Client: A tyrosine sits amid small nonpolar side chains and lysines on a mostly helical face of 4a-hydroxytetrahydrobiopterin dehydratase from Aliicoccus persicus. What does that site want from an antibody Fv?

The target is: MSVMEQVKKLEDKDWVLKNDDLIVKKFTFENHLDGANFAKKVSVYAEAVIHHPEIRIGYKEVTVGWRTYSEDGLTEKDVAGAKATDRLFKVMF

The starting design is: VH: EVQLVESGGGLVQPGGSLRLSCAASGFTLINYLIHWVRQAPGKGLEWVASILTLVDLTYYADSVKGRFTISADTSKNTAYLQMNSLRAEDTAVYYCARGKEKYTSAYGLAYWGQGTLVTVSS VL: DIQMTQSPSSLSASVGDRVTITCRASQSIGNYLAWYQQKPGKAPKLLIYSASSLQSGVPSRFSGSRSGTDFTLTISSLQPEDFATYYCQQLYHLPLTFGEGTKVEIK

A model of the two together, with the target as the first chain:
């Protein structure tokens, strides 16, 4: 299954494809600290796999964006990151 | 002092099962990638599996996917390798190892256990 | 997967010799490479991390370097305790693959 076929499945999970090189999802929380804790867990995953997303922490919301700058497009690492992000959210909340 | 102690190795027939343990002390296991690395007699090192419990991350070598399961019990500060459907080529000394820093192994595997021998033979 | 091609597979050397061992990565891994020493019956010991950083407690005769995807471990003046097998390992991407090893034997 190609990377783009996998991205289409992620769109069913509310990930949004932008410019063919970035997949983004917004998560909402009952309180601000839950969002900050979620962002930390995503960052721990990123350290473990040496592939880091863009994370924006807003009031009671966190936006996570995965891309691979060195490849000028999305890679398997971005798909894996998005899946891990969803799994972490499900486990924590 | 950081220590890793493997146990559970032994002689097993092909198709059998065995569970290895990696007892950790001197650090909290949940915060570190823990790896299983094996070495067949007279051969090189082969990475087998990794776990980072804090973020439910597990990875497996293709040679063991579907047969081996890495897990951890954070209350016992211990990692496990459940090995099923064992084959002769799984015969090796099995090491557990940890990196220098929390959350990553990017800076090398600084801590190793003594290893435990698994022999798969009829 | 990232393949690590290590050479030579073995070498014979005398105490005092300069020894070089090489690893080539099948793709870019940046500086995410480590070198290990292993003696018979013992676990591997970390020597070098991040391609060129010396692990604490490792003698300064050991050094590492990188040129692109080519990595070199150098022992500037071989000592009796350096007769061992040496492995490289890439730490950039899972699976964390090792080189095949280089056995350094006494001549």
């Amino acid at each position: 299954m190609s990377v783009m076929e996998q991205v289409k499945k992620l769109e069913d999970k509310d990930w949004v494809l932008k410019n063919d090189d970035l997949i983004v999802k917004k998560f909402t929380f009952e309180n601000h600290l839950d969002g900050a804790n979620f962002a930390k867990k995503v960052s721990v995953y990123a350290e473990a796999v040496i592939h880091h997303p863009e994370i924006r922490i807003g009031y009671k919301e966190v936006t996570v964006g995965w891309r691979t700058y060195s490849e000028d497009g999305l890679t398997e690492k971005d798909v894996a990151g998005a899946k891990a992000t969803d799994r972490l959210f499900k486990v924590m909340f | 002092e950081v220590q890793l102690v493997e146990s559970g190795g032994g002689l097993v027939q092909p198709g059998g099962s065995l569970r290895l343990s990696c007892a950790a002390s001197g650090f909290t296991l949940i915060n570190y990638l823990i790896h299983w690395v094996r070495q067949a007699p007279g051969k090189g090192l082969e990475w087998v599996a990794s776990i980072l419990t804090l973020v439910d991350l597990t990875y497996y070598a293709d040679s063991v996917k579907g047969r081996f399961t890495i897990s951890a019990d954070t209350s016992k500060n211990t990692a496990y390798l459940q090995m099923n459907s064992l084959r002769a080529e799984d015969t090796a000394v099995y090491y557990c190892a940890r990196g220098k820093e929390k959350y990553t192994s990017a800076y090398g595997l600084a801590y190793w256990g003594q290893g435990t021998l698994v022999t798969v033979s009829s | 997967d990232i393949q690590m091609t290590q050479s030579p597979s073995s070498l014979s050397a005398s105490v005092g010799d300069r020894v070089t061992i090489t690893c080539r990565a099948s793709q870019s891994i940046g500086n995410y490479l480590a070198w290990y020493q292993q003696k018979p019956g013992k676990a591997p010991k970390l020597l070098i991390y991040s391609a060129s950083s010396l692990q604490s407690g490792v003698p300064s005769r050991f050094s590492g370097s990188r040129s692109g995807t080519d990595f070199t471990l150098t022992i500037s003046s071989l000592q009796p305790e350096d007769f061992a097998t040496y492995y490289c390992q890439q730490l950039y991407h899972l699976p964390l693959t090792f080189g095949e090893g280089t056995k350094v034997e006494i001549k």

Consultant: Every structure and binding effect here is computed from modelled interfaces, not measured. Numbering is sequential along each chain; H: and L: mark the binder's heavy and light chains, and target residues have no prefix. Each candidate is compared with the baseline, the best design so far.

Client: H:Tyr103 in CDR-H3 rests on Val44 and shares a backbone hydrogen bond with Ala48. Does H:Y103E reduce affinity?

Consultant: Yes, predicted affinity falls sharply, and no reliable pose emerges. A charged carboxylate is probably a poor substitute for a ring against nonpolar Val44.

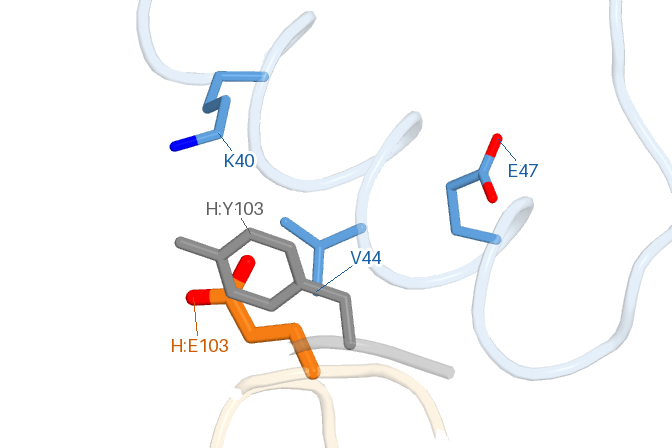
H:Y103E near Lys40, Val44 and Glu47, with the old side chain gray, the new one orange and target residues blue. In every panel, a dashed line is a polar contact in that particular model; some don't hold up in repeat predictions, and the text doesn't count them.

Client: H:Leu54 in CDR-H2 lies against Lys41 and Val44. Does H:L54Y improve or worsen binding?

Consultant: Neither; it looks neutral in the predictions, so the baseline stays. Tyrosine keeps both contacts and adds a backbone hydrogen bond with Lys41, to no evident benefit.

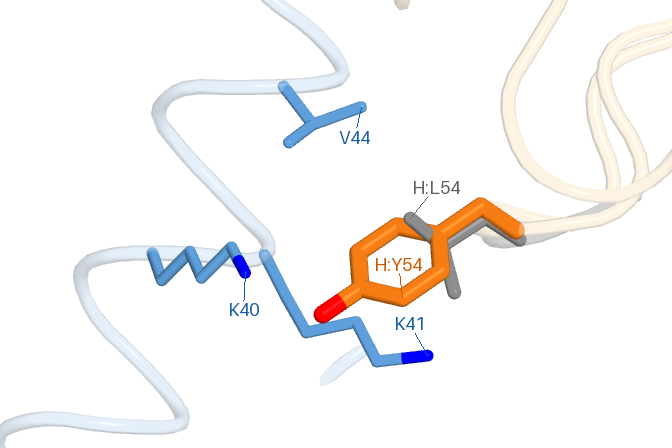
H:L54Y beside Lys40, Lys41 and Val44.

Client: H:Leu33 in CDR-H1 touches Ala48. Would H:L33W make a stronger or weaker candidate?

Consultant: Much weaker, the predictions suggest. No dependable pose remains, perhaps because tryptophan is too bulky so close to the helix.

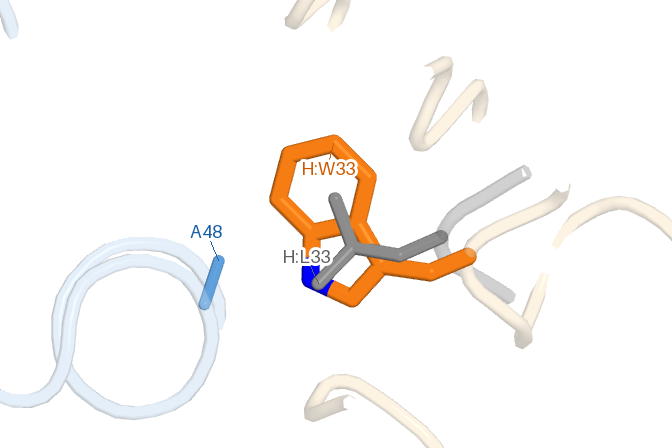
H:L33W beside Ala48.

Client: H:Asp56 in CDR-H2 has a backbone hydrogen bond with Arg87, and H:Thr104 in CDR-H3 bonds to Glu47's backbone. Does H:D56R with H:T104H make the association less stable?

Consultant: No, computed stability is about the same, and neither is kept. H:Arg56 meets Val91 and H:His104 leans on Glu47, so new packing may offset the lost bonds.

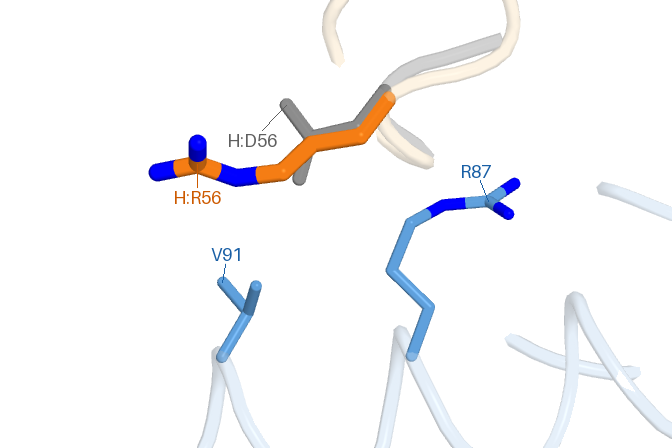
H:D56R with Arg87 and Val91.

Client: H:Val55 contacts Lys41, Val44, Tyr45 and Leu88, with a backbone hydrogen bond to Arg87; H:Leu54 shares the first two. Does H:L54Y with H:V55I weaken or strengthen the association?

Consultant: It is predicted to strengthen it, and both mutations enter the baseline. H:Ile55 keeps valine's contacts. H:Tyr54 covers Lys40, Lys41 and Val44, with a backbone bond to Lys41, and H:Thr104 now also presses against Glu47. Since H:L54Y alone looks neutral, isoleucine's extra carbon may fill the nonpolar patch better, by itself or together with the tyrosine.

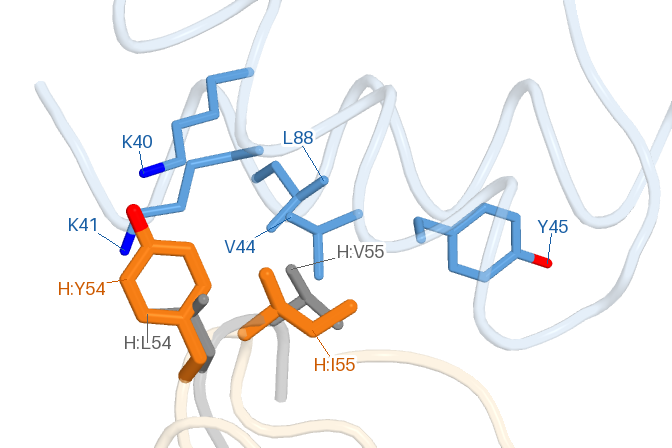
H:L54Y and H:V55I among Lys40, Lys41, Val44, Tyr45 and Leu88.

Client: L:Leu94 in CDR-L3 has no lasting target contact. Is it true, as my colleague thinks, that L:L94F binds more poorly than the baseline?

Consultant: No, it is predicted to bind more strongly, and it is carried forward. L:Phe94 only grazes Ala48, so the contacts hardly explain the gain.

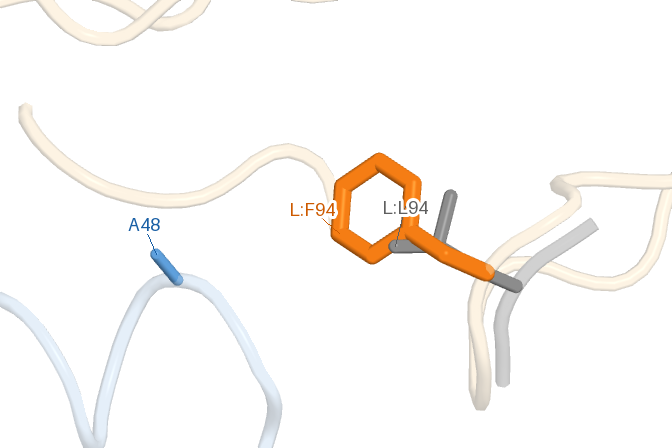
L:L94F near Ala48.

Client: H:Tyr103 holds Val44 and Ala48, while H:Thr104 holds Glu47. Does H:Y103F with H:T104D reduce affinity?

Consultant: Yes, modelled affinity drops steeply. H:Phe103 keeps Val44 but loses the backbone bond, and H:Asp104 makes no stable contact. H:Ser105 picks up Ala48 as H:Leu33 loses it. Repulsion between the aspartate and Glu47 may shift the loop, though the missing hydroxyl could also matter.

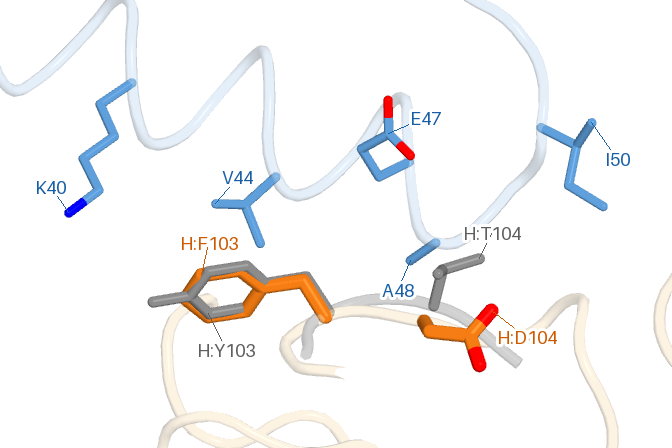
H:Y103F and H:T104D with Val44, Glu47 and Ala48.

Client: In this baseline, H:Thr53 has no regular contact and H:Asp56 brushes Val91. In CDR-L3, L:Tyr92 lies on Ile50 and Lys77, hydrogen bonding to the lysine, which L:His93 also touches. Do H:T53P, H:D56L, L:Y92D and L:H93G together improve or worsen binding?

Consultant: They improve predicted binding, and all four join the baseline. H:Pro53 and L:Gly93 make no sustained contact, H:Leu56 skims Arg87, and L:Asp92 skims Val49, Ile50 and Lys77. Such sparse contacts do not explain the result. Proline might stiffen CDR-H2, or aspartate complement Lys77, but no single mutation can be credited.

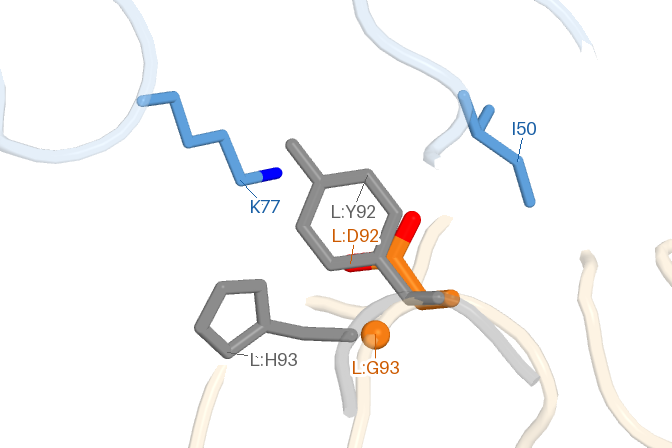
L:Y92D and L:H93G near Ile50 and Lys77.

Client: H:Tyr103 still meets Val44 and bonds to Ala48. Would H:Y103M be a stronger or weaker candidate?

Consultant: Weaker, by prediction. Methionine preserves both interactions, which suggests that a flexible nonpolar chain only partly replaces the broad, rigid ring.

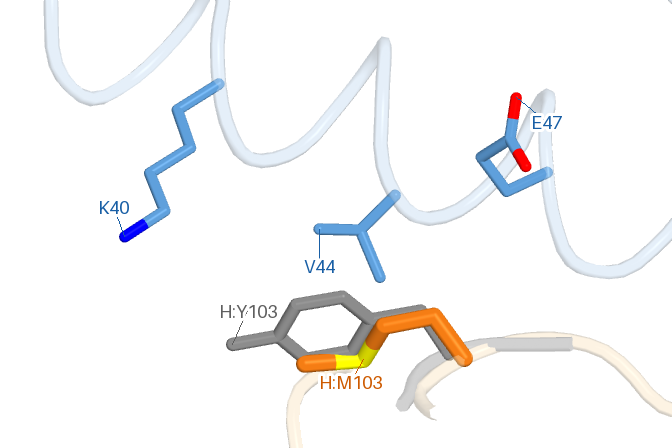
H:Y103M with Lys40, Val44 and Glu47.

Client: L:Tyr32 in CDR-L1 rests on Ile50, which L:Leu91 just reaches; H:Tyr103 and H:Thr104 span Val44, Glu47 and Ala48. Does combining H:Y103K, H:T104Y, L:Y32W and L:L91F destabilize the association?

Consultant: Yes, it is computed to be far less stable. H:Lys103 disengages, and H:Tyr104 takes over Val44 and the Ala48 bond. L:Trp32, L:Phe91 and H:Tyr107 meet Ile50 while H:Ala106 leaves it, and L:Asp92 gains a backbone bond with Lys77. CDR-H3 apparently rearranges at a cost these new contacts cannot repay.

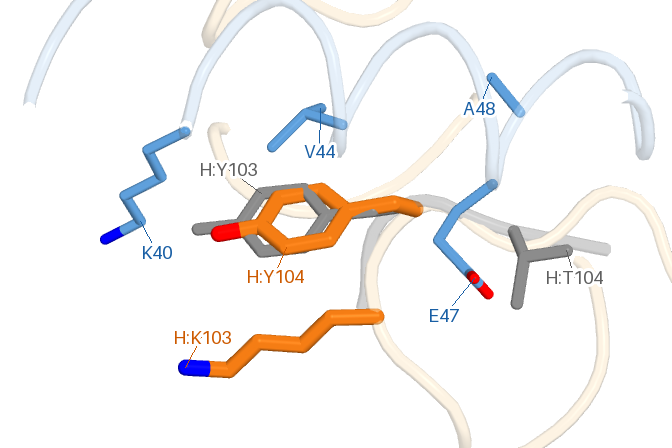
H:Y103K and H:T104Y with Lys40, Val44, Glu47 and Ala48.

Client: H:Ile55 nestles among Lys41, Val44, Tyr45 and Leu88, and H:Tyr59 in the same loop brushes Tyr45 and Val49. Does H:I55M with H:Y59L weaken or strengthen the association?

Consultant: It weakens the modelled association greatly. H:Met55 loses Lys41, and H:Leu59 has no persistent contact. The patch may prefer a branched side chain, although either mutation could be responsible.

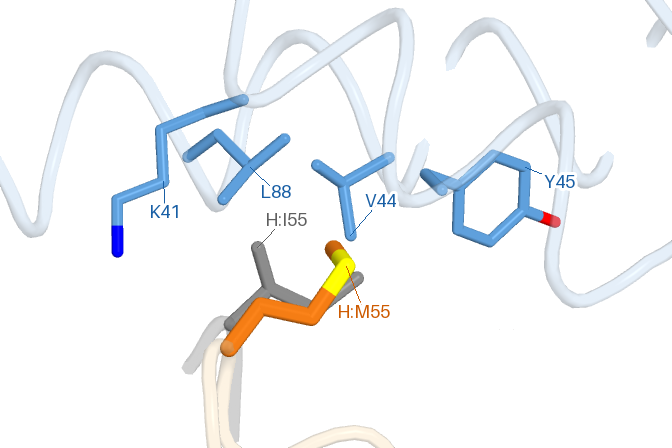
H:I55M among Lys41, Val44, Tyr45 and Leu88.

Client: H:Tyr103 engages Val44 and Ala48, and L:Asp92 lightly touches Val49, Ile50 and Lys77. My colleague thinks H:Y103R with L:D92K binds more poorly than the baseline. Your opinion?

Consultant: The predictions agree, by a wide margin. H:Arg103 keeps Val44 but sits near Lys40, while L:Lys92 sits near Lys77. H:Leu33 loses Ala48, and H:Thr104 loses Glu47. Repulsion between positive charges is a likely cause.

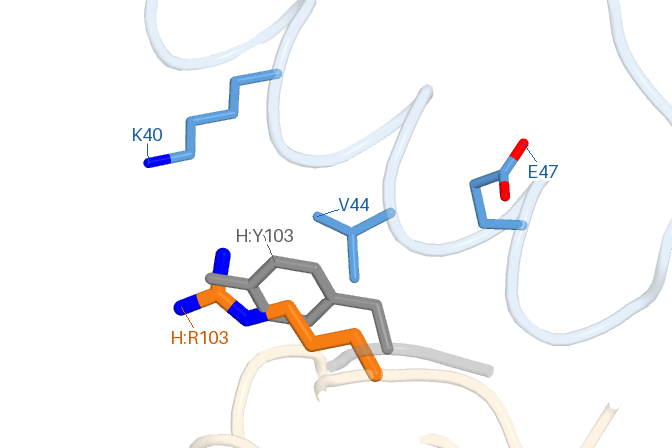
H:Y103R with Lys40, Val44 and Glu47.

Client: Given L:Asp92's faint contacts with Val49, Ile50 and Lys77, does L:D92L reduce affinity?

Consultant: No, predicted affinity seems steady, and aspartate stays. Leucine settles against Ile50, so a negative charge appears dispensable here, perhaps because packing compensates.

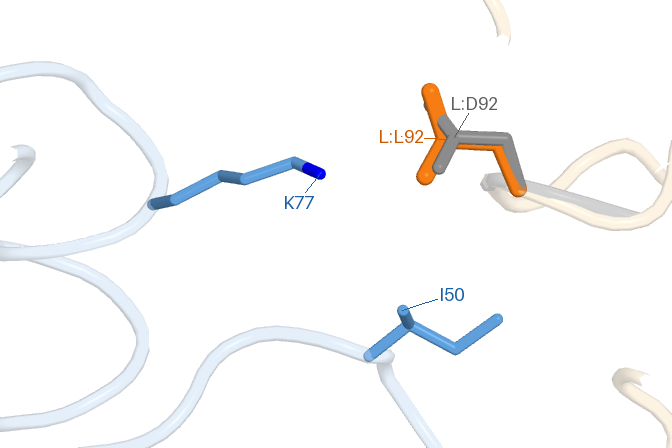
L:D92L near Ile50 and Lys77.

Client: Returning to H:Tyr103, on Val44 and bonded to Ala48, does H:Y103Q improve or worsen binding?

Consultant: It worsens predicted binding severely. Both interactions survive, so the contacts alone do not explain it. Methionine's smaller penalty suggests that a polar amide covers Val44 poorly.

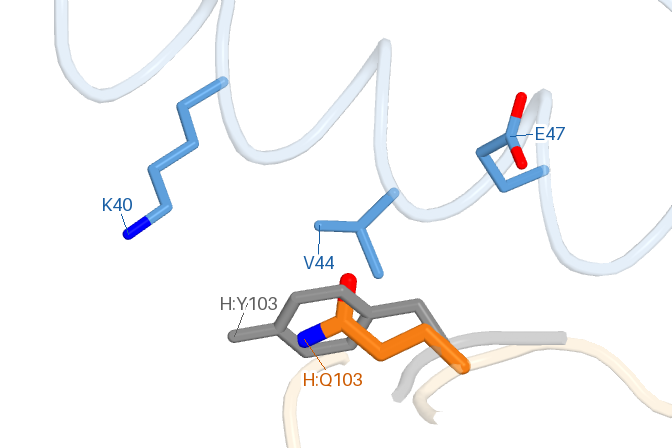
H:Y103Q with Lys40, Val44 and Glu47.

Client: H:Leu57 lies on Tyr45, H:Tyr59 skims Tyr45 and Val49, H:Thr104 bonds to Glu47's backbone, and L:Asp92 grazes Val49, Ile50 and Lys77. Would H:L57I, H:Y59R, H:T104N and L:D92I make a stronger or weaker candidate?

Consultant: Weaker, as modelled. H:Ile57 and H:Arg59 keep their predecessors' contacts, while L:Ile92 loses Lys77. H:Asn104 touches Glu47 and bonds to its side chain instead, and H:Glu101 ends up near that same glutamate. Those like charges may contribute, but the mutations cannot be separated.

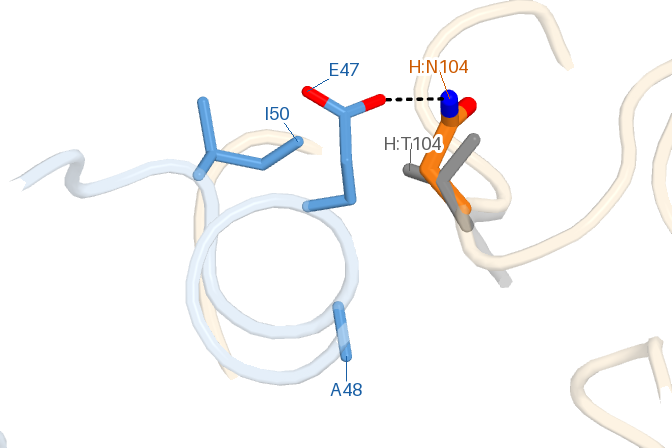
H:T104N with Glu47, Ala48 and Ile50.

Client: Which design comes out best?

Consultant: The one carrying H:T53P, H:L54Y, H:V55I, H:D56L, L:Y92D, L:H93G and L:L94F. It is predicted to bind far better than the start, with a confidently modelled interface.

Its sequence is: VH: EVQLVESGGGLVQPGGSLRLSCAASGFTLINYLIHWVRQAPGKGLEWVASILPYILLTYYADSVKGRFTISADTSKNTAYLQMNSLRAEDTAVYYCARGKEKYTSAYGLAYWGQGTLVTVSS VL: DIQMTQSPSSLSASVGDRVTITCRASQSIGNYLAWYQQKPGKAPKLLIYSASSLQSGVPSRFSGSRSGTDFTLTISSLQPEDFATYYCQQLDGFPLTFGEGTKVEIK

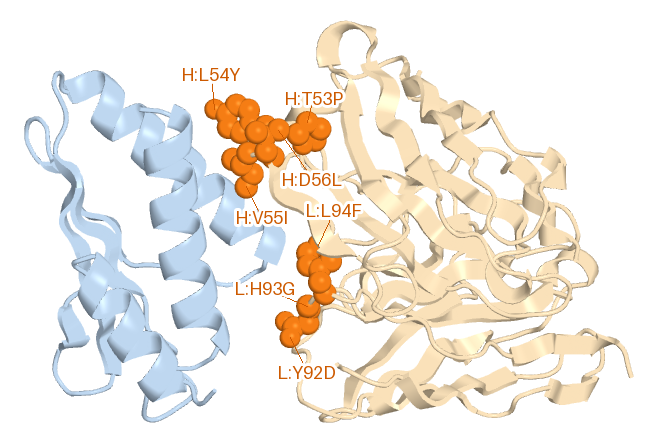
The final complex, with the target pale blue, the binder pale orange and side chains that differ from the start as orange spheres.

Client: So what does this target want?

Consultant: The predictions favor nonpolar cover from Val44 to Ile50. In CDR-H2, that means branched H:Ile55 against Val44, Tyr45 and Leu88, paired with H:Tyr54 along Lys40 and Lys41, and H:Leu57 on Tyr45. In CDR-H3, they favor aromatic H:Tyr103 on Val44, its backbone bonded to Ala48; every candidate replacing it fares worse. Small, polar H:Thr104 holds Glu47, H:Leu33 covers Ala48, and H:Ala106 and L:Tyr32 meet Ile50. At the rim, L:Phe94 is favored, and L:Asp92 can give way to leucine.

They argue against tryptophan's bulk in place of H:Leu33, against H:I55M paired with H:Y59L, and, more tentatively, against like charges near Lys40, Lys77 or Glu47.